# Engineering a Helical Minibinder for the YlbF Family Regulator of a *Lachnospiraceae* Bacterium

The target is a YlbF family regulator from a *Lachnospiraceae* bacterium; the chain shown may be one domain of a longer protein. Its binding site is mostly helical. Leucines and isoleucines, among them Leu44, Ile48, Leu60, Leu84 and Ile91, give it a greasy surface, and Tyr49, Tyr52 and Tyr71 add aromatic rings. Charge surrounds this surface: Arg45, Arg95 and Arg99 are basic, while Asp53, Glu58, Glu65 and Glu87 are acidic.

The binder is a minibinder of 73 residues that meets this site mainly through its second and third helices. In the starting design, Phe33, Phe60, Ile64, Leu67 and Leu68 covered hydrophobic and aromatic target residues, while Arg29 paired with the target's Asp53. Every structure described here, and every gain, loss or tie, was computed, and none was measured.

Target sequence: MSSIQKSTEDLIESVKSGAAYRRYRKCEKALKKYPGLSEKLDKLRGDIYRLYDGSNSEELLENTEELQRMYQEMHKIPEVNAYLEAETELILQVRNIYRRLVGEVGIEPPDM

Starting design: DSEREEMEARFREAFRDAIGGLPPEHQERITRFIDLLLEKAREYSRDSDDDEDYEQRLEFLKGIVMLLIRRLI

Modelled complex:
Amino acid sequence: MSSIQKSTEDLIESVKSGAAYRRYRKCEKALKKYPGLSEKLDKLRGDIYRLYDGSNSEELLENTEELQRMYQEMHKIPEVNAYLEAETELILQVRNIYRRLVGEVGIEPPDM
Amino acid sequence: DSEREEMEARFREAFRDAIGGLPPEHQERITRFIDLLLEKAREYSRDSDDDEDYEQRLEFLKGIVMLLIRRLI
């Protein structure tokens, strides 16, 4: 096993033993108790991204009431908000590791 | 009016830290997207004197933008 492979496995183990990962897994399990909810949340997030990707203000206006209905239906389920918060925390932890790595190694130039 | 301008200022501030964590190309694009959302929110609510209803609309849009930002991370 290379030194890099060993260090990577140690890092992965540290992430999985951390509070952010454990909270994420707990929230994921709680979300799964609602049949079909993950799929609805994925659809909502996908719909929002398509509006953003298209940058179409007229289409956004036409869709706001449907998006509002979908969001309000899901947002009133406490497990959805907890899951999204836990997911964000874990993603930011992992992203910070990546940013630190590429910055210290010098692969990407810093923002101007 | 000044109440709605303050609501909009708070709305924009809610995303400051989250936007700073995005790749640079998304930082400008998401900021423009937020400007468009506020423009449309003002347009939609221009015939209403109900500032509480406007604030509720901004809270909904805040939830939507945070969902988007989480995807762009």
């Amino acid at each position: 096993m290379s030194s890099i492979q060993k260090s990577t496995e140690d890092l992965i183990e540290s992430v999985k033993s951390g509070a952010a990962y454990r909270r994420y897994r707990k929230c994921e399990k709680a979300l799964k108790k609602y049949p079909g909810l993950s799929e609805k949340l994925d659809k909502l997030r996908g719909d929002i991204y398509r509006l953003y990707d298209g940058s179409n203000s007229e289409e956004l206006l036409e869709n706001t009431e449907e998006l509002q209905r979908m969001y309000q239906e899901m947002h009133k389920i406490p497990e959805v908000n907890a899951y999204l918060e836990a997911e964000t925390e874990l993603i930011l932890q992992v992203r910070n590791i990546y940013r630190r790595l590429v910055g210290e190694v010098g692969i990407e130039p810093p923002d101007m | 009016d000044s109440e709605r301008e303050e609501m909009e200022a708070r709305f924009r501030e809610a995303f400051r830290d989250a936007i700073g964590g995005l790749p640079p190309e998304h930082q400008e694009r998401i900021t423009r997207f937020i400007d468009l959302l506020l423009e449309k929110a003002r347009e939609y609510s221009r015939d209403s004197d109900d500032d509480e209803d406007y604030e509720q609309r901004l809270e909904f849009l805040k939830g939507i933008v945070m969902l988007l930002i989480r995807r762009l991370i």

## Trial 1: phenylalanine in place of Gly63, lysine in place of Arg70

Both swaps lay on the binder's third helix. Against the starting design, which was the first working design, they were predicted to leave the protein a better binder, and both were carried forward. Gly63 had no side chain to offer and only grazed the target's Tyr71. Phe63 lay against Leu44, Arg45, Ile48, Tyr71 and Leu84. Lys70 kept the hydrogen bond that Arg70 had made to the target's Thr88, but gave up contact with Leu84. The added aromatic surface probably suited this largely hydrophobic patch, though the trial did not separate the two swaps.

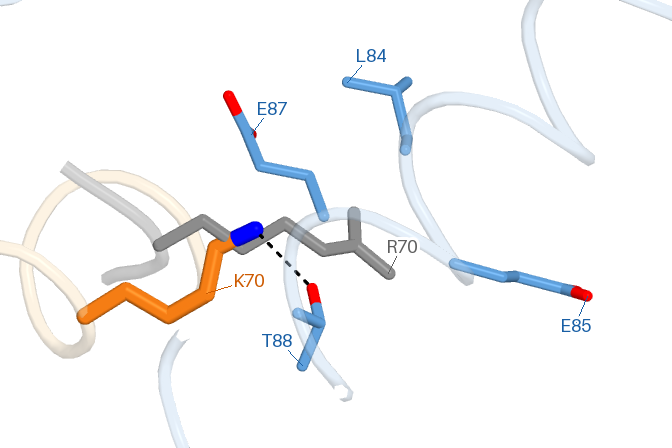
Lysine in place of Arg70, with the old side chain in gray, the new one in orange, and the target's Leu84, Glu85, Glu87 and Thr88 in blue. Only one of the repeated predictions is pictured each time, with dashes for its possible hydrogen bonds; the description keeps to bonds found in a majority of the models.

## Trial 2: methionine in place of Tyr44, asparagine in place of Leu67

Tyr44 sat near the end of the second helix and Leu67 in the middle of the third. By the model's reckoning, the double variant was about as good a binder as the working design, which stayed as it was. Met44 rested against the target's Glu65, just as Tyr44 had. Leu67 had touched Arg45, Ile48 and Tyr49; Asn67 kept only Arg45, to which it added a hydrogen bond. That polar contact may have offset the lost hydrophobic ones.

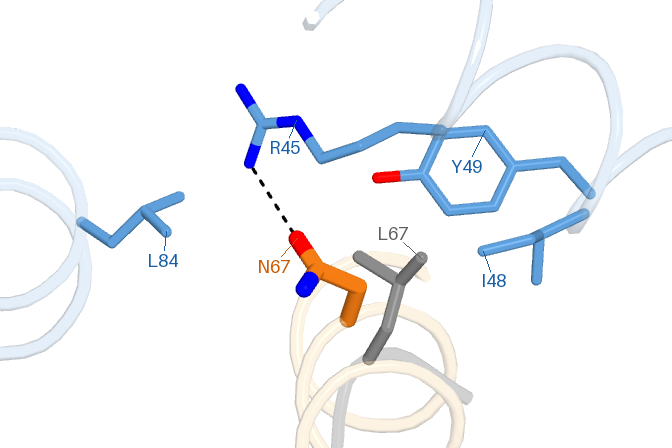
Asparagine in place of Leu67, shown with the target's Arg45, Ile48, Tyr49 and Leu84.

## Trial 3: asparagine in place of Ile30, methionine in place of Leu36, phenylalanine in place of Arg71

The first two swaps were on the second helix, the last near the end of the third. The affinity conferred by the three together was predicted to trail that of the working design by a wide margin, and none was kept. Asn30 gained a hydrogen bond to the target's Tyr52, whereas Met36 lost Leu36's contact with Leu61. Arg71 had lain against Tyr49 and formed a salt bridge with Asp53. Phe71 touched Tyr49 and Arg45 but, being uncharged, could not replace the salt bridge. That loss may have contributed, but the binder also shifted on the target, and the blame cannot be divided.

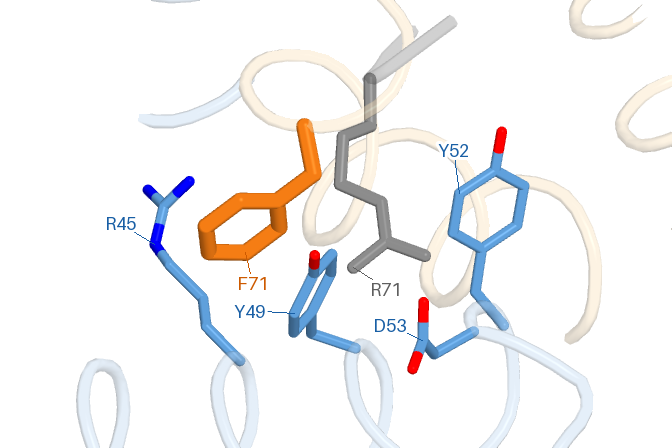
Phenylalanine in place of Arg71, shown with the target's Arg45, Tyr49, Tyr52 and Asp53.

## Trial 4: lysine in place of Arg32, isoleucine in place of Leu68, glutamine in place of Lys70

For binding to the target, this trio was predicted to be inconsequential, and the working design stood. Position 32, on the second helix, had no steady target contact with either residue. On the third helix, Ile68 kept Leu68's contacts with Tyr49 and Tyr52 and added Ile48, as might be expected of a side chain equally greasy and of similar size. Gln70 exchanged Lys70's hydrogen bond to Thr88 for contact with Ile91.

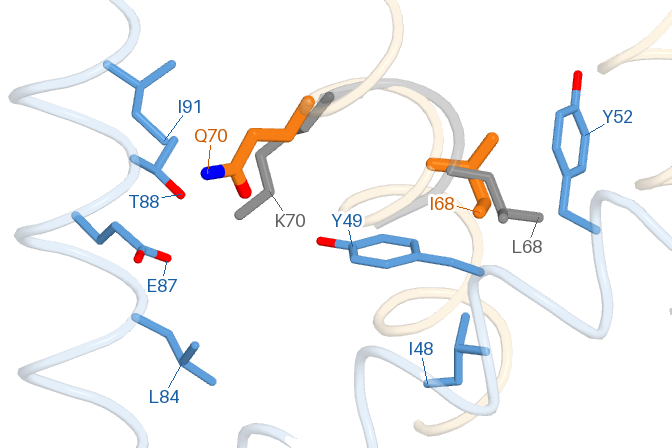
Glutamine in place of Lys70 and isoleucine in place of Leu68, shown with the target's Ile48, Tyr49, Tyr52, Leu84, Glu87, Thr88 and Ile91.

## Trial 5: aspartate in place of Arg29, lysine in place of Arg32

Against the working design, this pair on the second helix was predicted to leave the binder essentially unchanged, and it was not adopted. Arg29 had reached the target's Tyr52, hydrogen bonding to both its side chain and its backbone. Asp29, shorter and of opposite charge, made no steady contact, and position 32 was again idle. The lost hydrogen bonds would suggest a penalty, and the contacts do not explain why none was predicted.

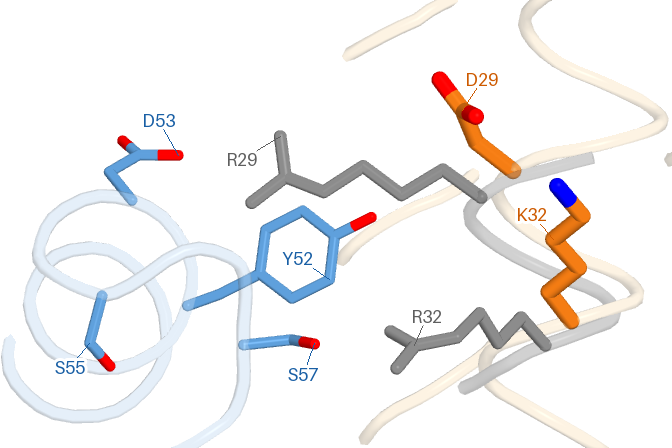
Aspartate in place of Arg29 and lysine in place of Arg32, shown with the target's Tyr52, Asp53, Ser55 and Ser57.

## Trial 6: glutamate in place of Asp17, alanine in place of Gly20, lysine in place of Tyr44

By the model's reckoning, this triple variant was a stronger binder than the working design, and all three swaps were carried forward. Asp17, on the first helix, had made no steady contact. Glu17 formed a salt bridge with the target's Arg99, while its backbone hydrogen bonded to Arg95. Ala20, in the following loop, came only marginally close to those two arginines. Lys44 stayed against Glu65, where Tyr44 had been. The new residues at 17 and 44 each put a charge near its opposite on the target, which may have helped, but the three swaps were not tested apart.

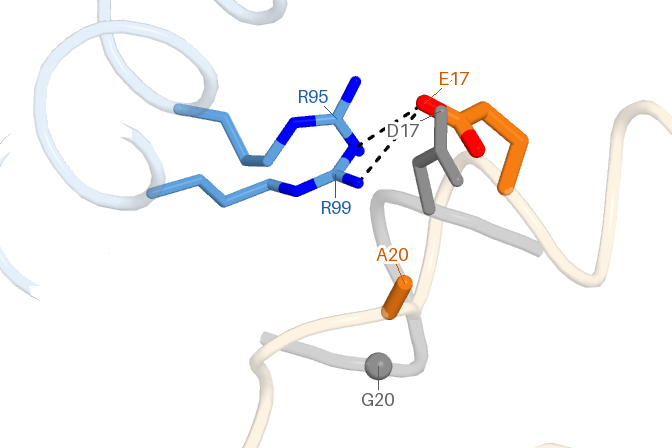
Glutamate in place of Asp17 and alanine in place of Gly20, with the old binder laid onto the new pose, beside the target's Arg95 and Arg99.

## Trial 7: tyrosine in place of Glu59, methionine in place of Phe60, valine in place of Ile64

The affinity conferred by these three third-helix swaps was predicted to fall far short of the working design's, and they were dropped. Phe60 had covered the target's Ile48, Leu67, Gln68 and Tyr71; Met60 met only Gln68 and Gln72. Val64 held Ile64's contact with Ile48, and Tyr59 did little more than brush His75. The binder also shifted. Losing an aromatic ring among hydrophobic neighbors is a plausible cause, though not an isolated one.

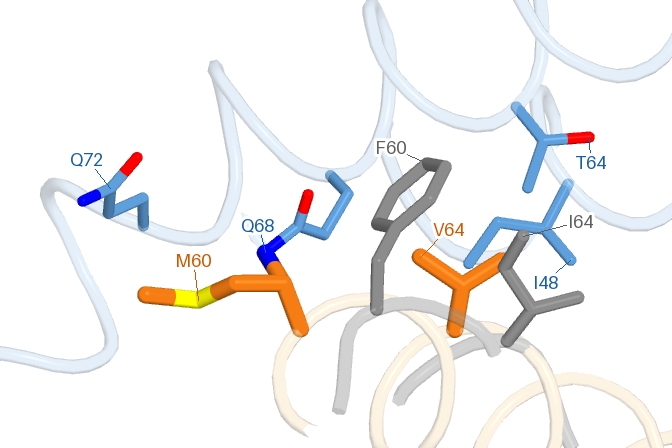
Methionine in place of Phe60 and valine in place of Ile64, with the old binder laid onto the new pose, beside the target's Ile48, Thr64, Gln68 and Gln72.

## Trial 8: arginine in place of Gln56, tryptophan in place of Arg71

For binding to the target, this third-helix pair was predicted to be strongly harmful, and the working design was retained. Gln56 had hydrogen bonded to the target's Gln72; Arg56 lost that bond and touched Gln68 and Gln72 only lightly. Trp71 lay against both Tyr49 and Asp53, but its neutral ring could not form Arg71's salt bridge with Asp53. The missing charge may again have mattered, with the change at position 56 as a possible partner.

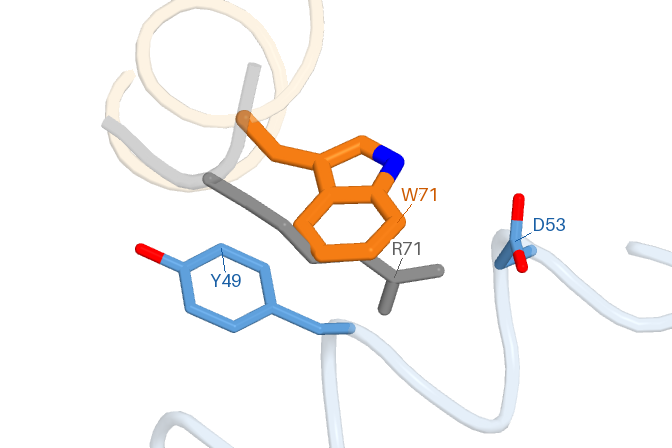
Tryptophan in place of Arg71, shown with the target's Tyr49 and Asp53.

## Trial 9: valine in place of Leu37, phenylalanine in place of Leu68

Against the working design, this pair was predicted to leave the protein a poorer binder, and it was set aside. On the second helix, Val37 touched the target's Leu61 where Leu37 had touched Thr64. On the third, Phe68 kept Leu68's contact with Tyr52 but lost Tyr49. The bulkier ring may have fitted less well, since the binder shifted and Arg29 lost its contacts with Tyr52. The shorter side chain at position 37 could equally have played a part.

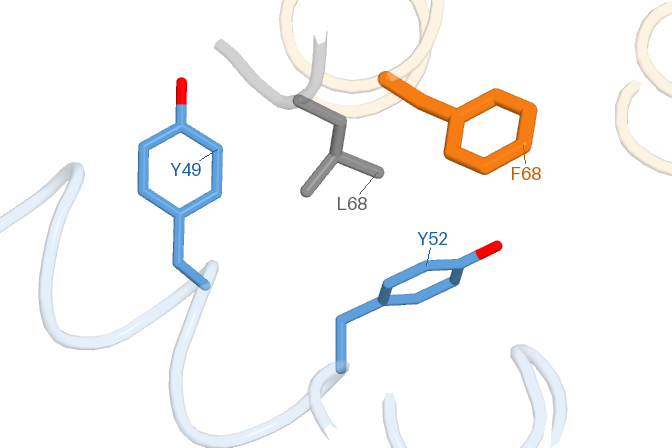
Phenylalanine in place of Leu68, shown with the target's Tyr49 and Tyr52.

## Trial 10: glutamine in place of Leu36, valine in place of Ile64

By the model's reckoning, this double variant was a stronger binder than the working design, and both swaps were carried forward. Gln36, on the second helix, rested against the target's Leu60, as Leu36 had. Val64, on the third, stayed against Ile48, as Ile64 had. The only other recorded change was the loss of Gln56's hydrogen bond to Gln72, so the contacts do not explain the gain.

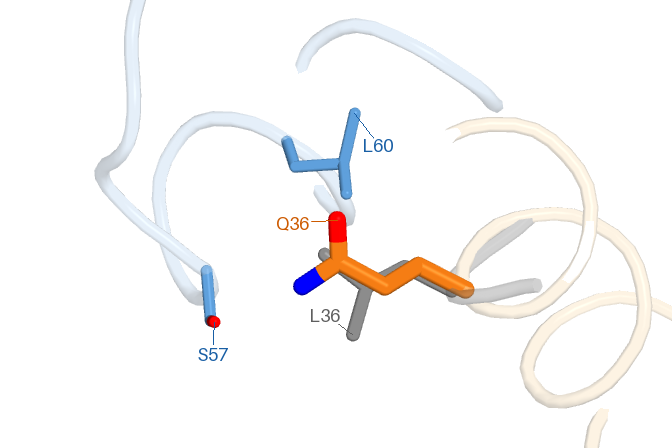
Glutamine in place of Leu36, shown with the target's Ser57 and Leu60.

## Trial 11: valine in place of Phe60, histidine in place of Phe63

The affinity conferred by this third-helix pair was predicted to trail the working design's by a wide margin, and neither swap was kept. Phe60 had covered the target's Ile48, Leu67, Gln68 and Tyr71, and Phe63 had met Leu44, Ile48, Tyr71 and Leu84. The model could not place the variant reliably, so its new contacts cannot be read. Both swaps removed hydrophobic surface, valine by being smaller and histidine by being more polar, which probably weakened the predicted hold.

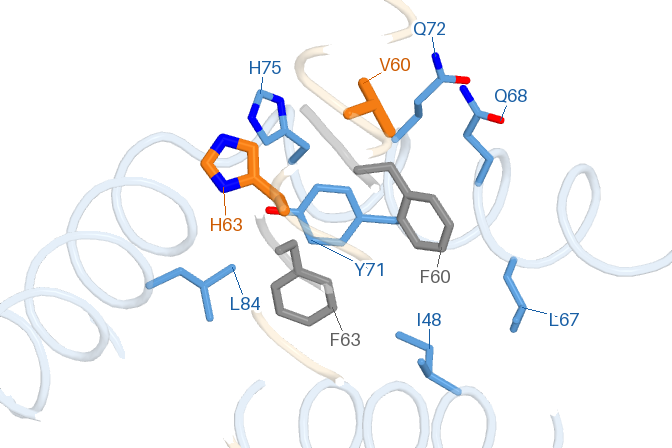
Histidine in place of Phe63 and valine in place of Phe60, shown with the target's Ile48, Leu67, Gln68, Tyr71, Gln72, His75 and Leu84.

## Trial 12: methionine in place of Leu37, valine in place of Ile73

For binding to the target, these swaps were predicted to be harmful, and the working design stood. Leu37 had touched the target's Leu60 and Thr64; Met37 had only a faint contact with Thr64. At the binder's last residue, Ile73 had met Ile91, Val94 and Arg95, while the smaller Val73 kept only Arg95. Reduced hydrophobic contact at both positions is a reasonable explanation. The backbone hydrogen bonds from Glu17 and Ala18 to Arg95 also disappeared.

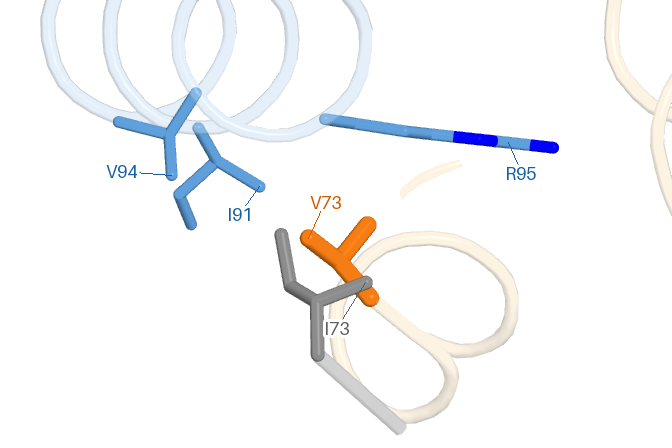
Valine in place of Ile73, shown with the target's Ile91, Val94 and Arg95.

## Trial 13: phenylalanine in place of Ala14, arginine in place of Glu28, methionine in place of Lys40

Against the working design, this trio was predicted to leave the protein a far poorer binder, and it was rejected. Phe14, on the first helix, gained contact with the target's Thr88 and Leu92. On the second, Met40 added Ser57 and Glu58 to Lys40's contact with Leu61, and position 28 stayed clear of the target. Elsewhere, Ile30 lost Tyr52 and Phe33 lost Leu51. The swapped residues gained contacts, so their own interactions do not account for the drop.

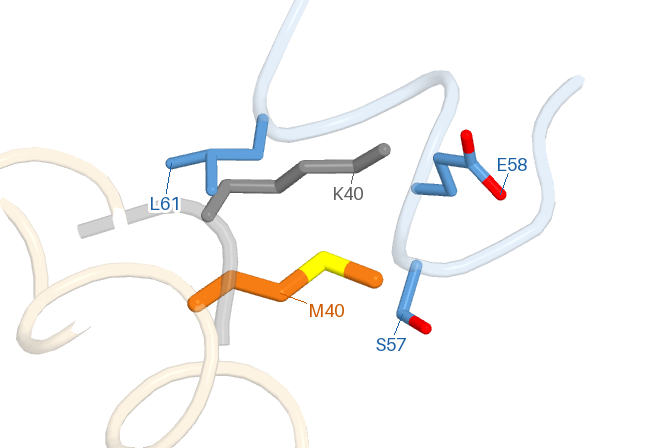
Methionine in place of Lys40, shown with the target's Ser57, Glu58 and Leu61.

## Trial 14: serine in place of Glu59, threonine in place of Leu67

By the model's reckoning, this third-helix pair made about as good a binder as the working design, which was left unaltered. Ser59 hydrogen bonded to the target's Tyr71, which Glu59 had scarcely met. Thr67 kept Leu67's contacts with Arg45, Ile48 and Tyr49. It lost the backbone hydrogen bond to Tyr49 but gained a hydrogen bond to Arg45, an exchange that may have helped to keep the balance.

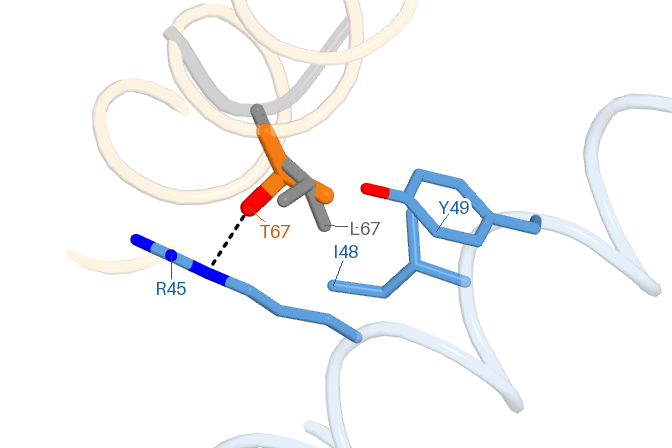
Threonine in place of Leu67, tested alongside serine at position 59, with the target's Arg45, Ile48 and Tyr49.

## Trial 15: arginine in place of Glu28, threonine in place of Leu67

The affinity conferred by this pair was predicted to roughly equal that of the working design, and neither swap was adopted. Arg28, on the second helix, reached the target's Met112 and hydrogen bonded to its backbone, where Glu28 had made no steady contact. Thr67 made the same exchange as in the previous trial. The extra contact at Met112 brought no clear predicted benefit.

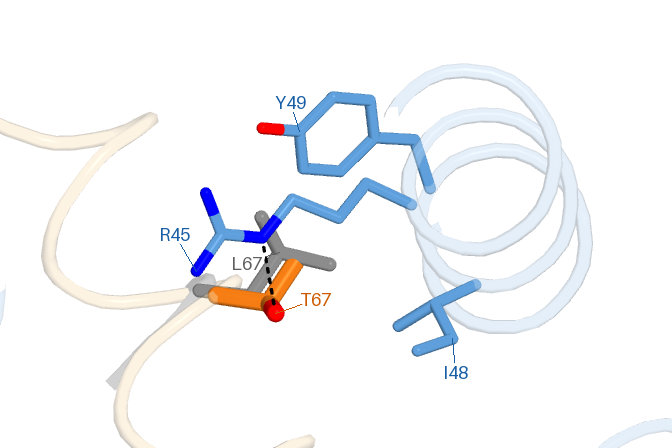
Threonine in place of Leu67, tested alongside arginine at position 28, with the target's Arg45, Ile48 and Tyr49.

## Trial 16: asparagine in place of Phe33, leucine in place of Glu59

For binding to the target, this pair was predicted to be severely harmful, and it was discarded. Phe33, on the second helix, had nestled against the target's Leu51, Tyr52 and Leu60; Asn33 kept only Tyr52. Leu59, on the third, picked up His75. A small polar side chain is a poor substitute for an aromatic ring beside two leucines, which probably accounts for part of the loss.

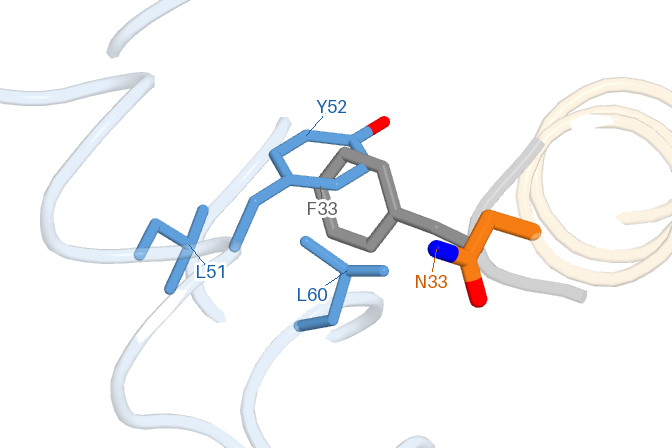
Asparagine in place of Phe33, shown with the target's Leu51, Tyr52 and Leu60.

## Trial 17: glutamine in place of Glu17, methionine in place of Phe60, histidine in place of Arg71

Against the working design, these three swaps were predicted to leave the protein a much poorer binder, and none was kept. Gln17 lost the backbone hydrogen bond to the target's Arg95. Met60 kept Gln68 and Tyr71 but lost Ile48 and Leu67. His71 still touched Tyr49, without Arg71's salt bridge to Asp53. The binder shifted too. Lost hydrophobic cover and lost charge pairing may both have contributed, in shares that cannot be assigned.

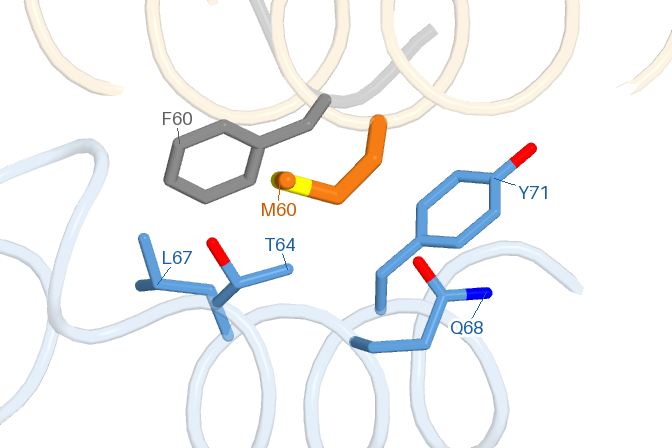
Methionine in place of Phe60, with the old binder laid onto the new pose, beside the target's Thr64, Leu67, Gln68 and Tyr71.

## The resulting design

The best design overall was the one reached in trial 10. It differed from the start at seven positions: Glu17, Ala20, Gln36, Lys44, Phe63, Val64 and Lys70. It was predicted to bind far better than the starting design, with a confidently modelled interface.

Final design: DSEREEMEARFREAFREAIAGLPPEHQERITRFIDQLLEKAREKSRDSDDDEDYEQRLEFLKFVVMLLIKRLI

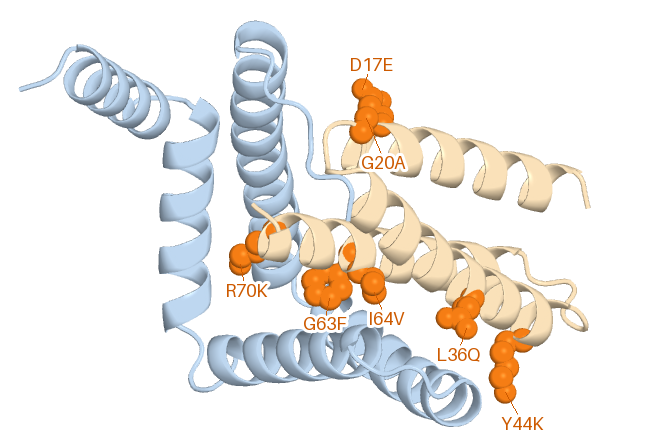
The whole final complex, with the target in pale blue, the binder in pale orange, and the side chains that differ from the start as orange spheres.

## What this target wants from a binder

The predictions favor a hydrophobic core built on aromatic rings. Phe60 and Phe63 cover the target's Ile48 and Tyr71, with Phe63 also reaching Leu44 and Leu84, while Phe33 fills the space by Leu51, Tyr52 and Leu60. Every replacement tried at Phe33, Phe60 or Phe63 was followed by a large predicted loss, though always alongside other swaps. Smaller or more polar residues there are best avoided.

Arginine is favored at position 71, where it can lie against Tyr49 and pair with Asp53. Phenylalanine, tryptophan and histidine all appeared in much poorer variants, again never alone. At the edges, glutamate at 17 near Arg95 and Arg99, and lysine at 44 beside Glu65, belonged to a predicted improvement and suit their surroundings by charge.

Leucine at 37 and isoleucine at 73 look worth keeping, with less certainty. Position 67 is more forgiving: asparagine and threonine, which can both hydrogen bond to Arg45, roughly matched leucine. Position 68 accepted isoleucine, while phenylalanine came with a loss. Position 64 accepted valine, and position 36 accepted glutamine but not clearly methionine.

New contacts alone are a poor guide. The variant with Phe14 and Met40 gained several and was still predicted to bind far worse, whereas losing Arg29's hydrogen bonds cost little. The predictions favor protecting the aromatic core and the Arg71 pairing first, then adjusting charge at the rim.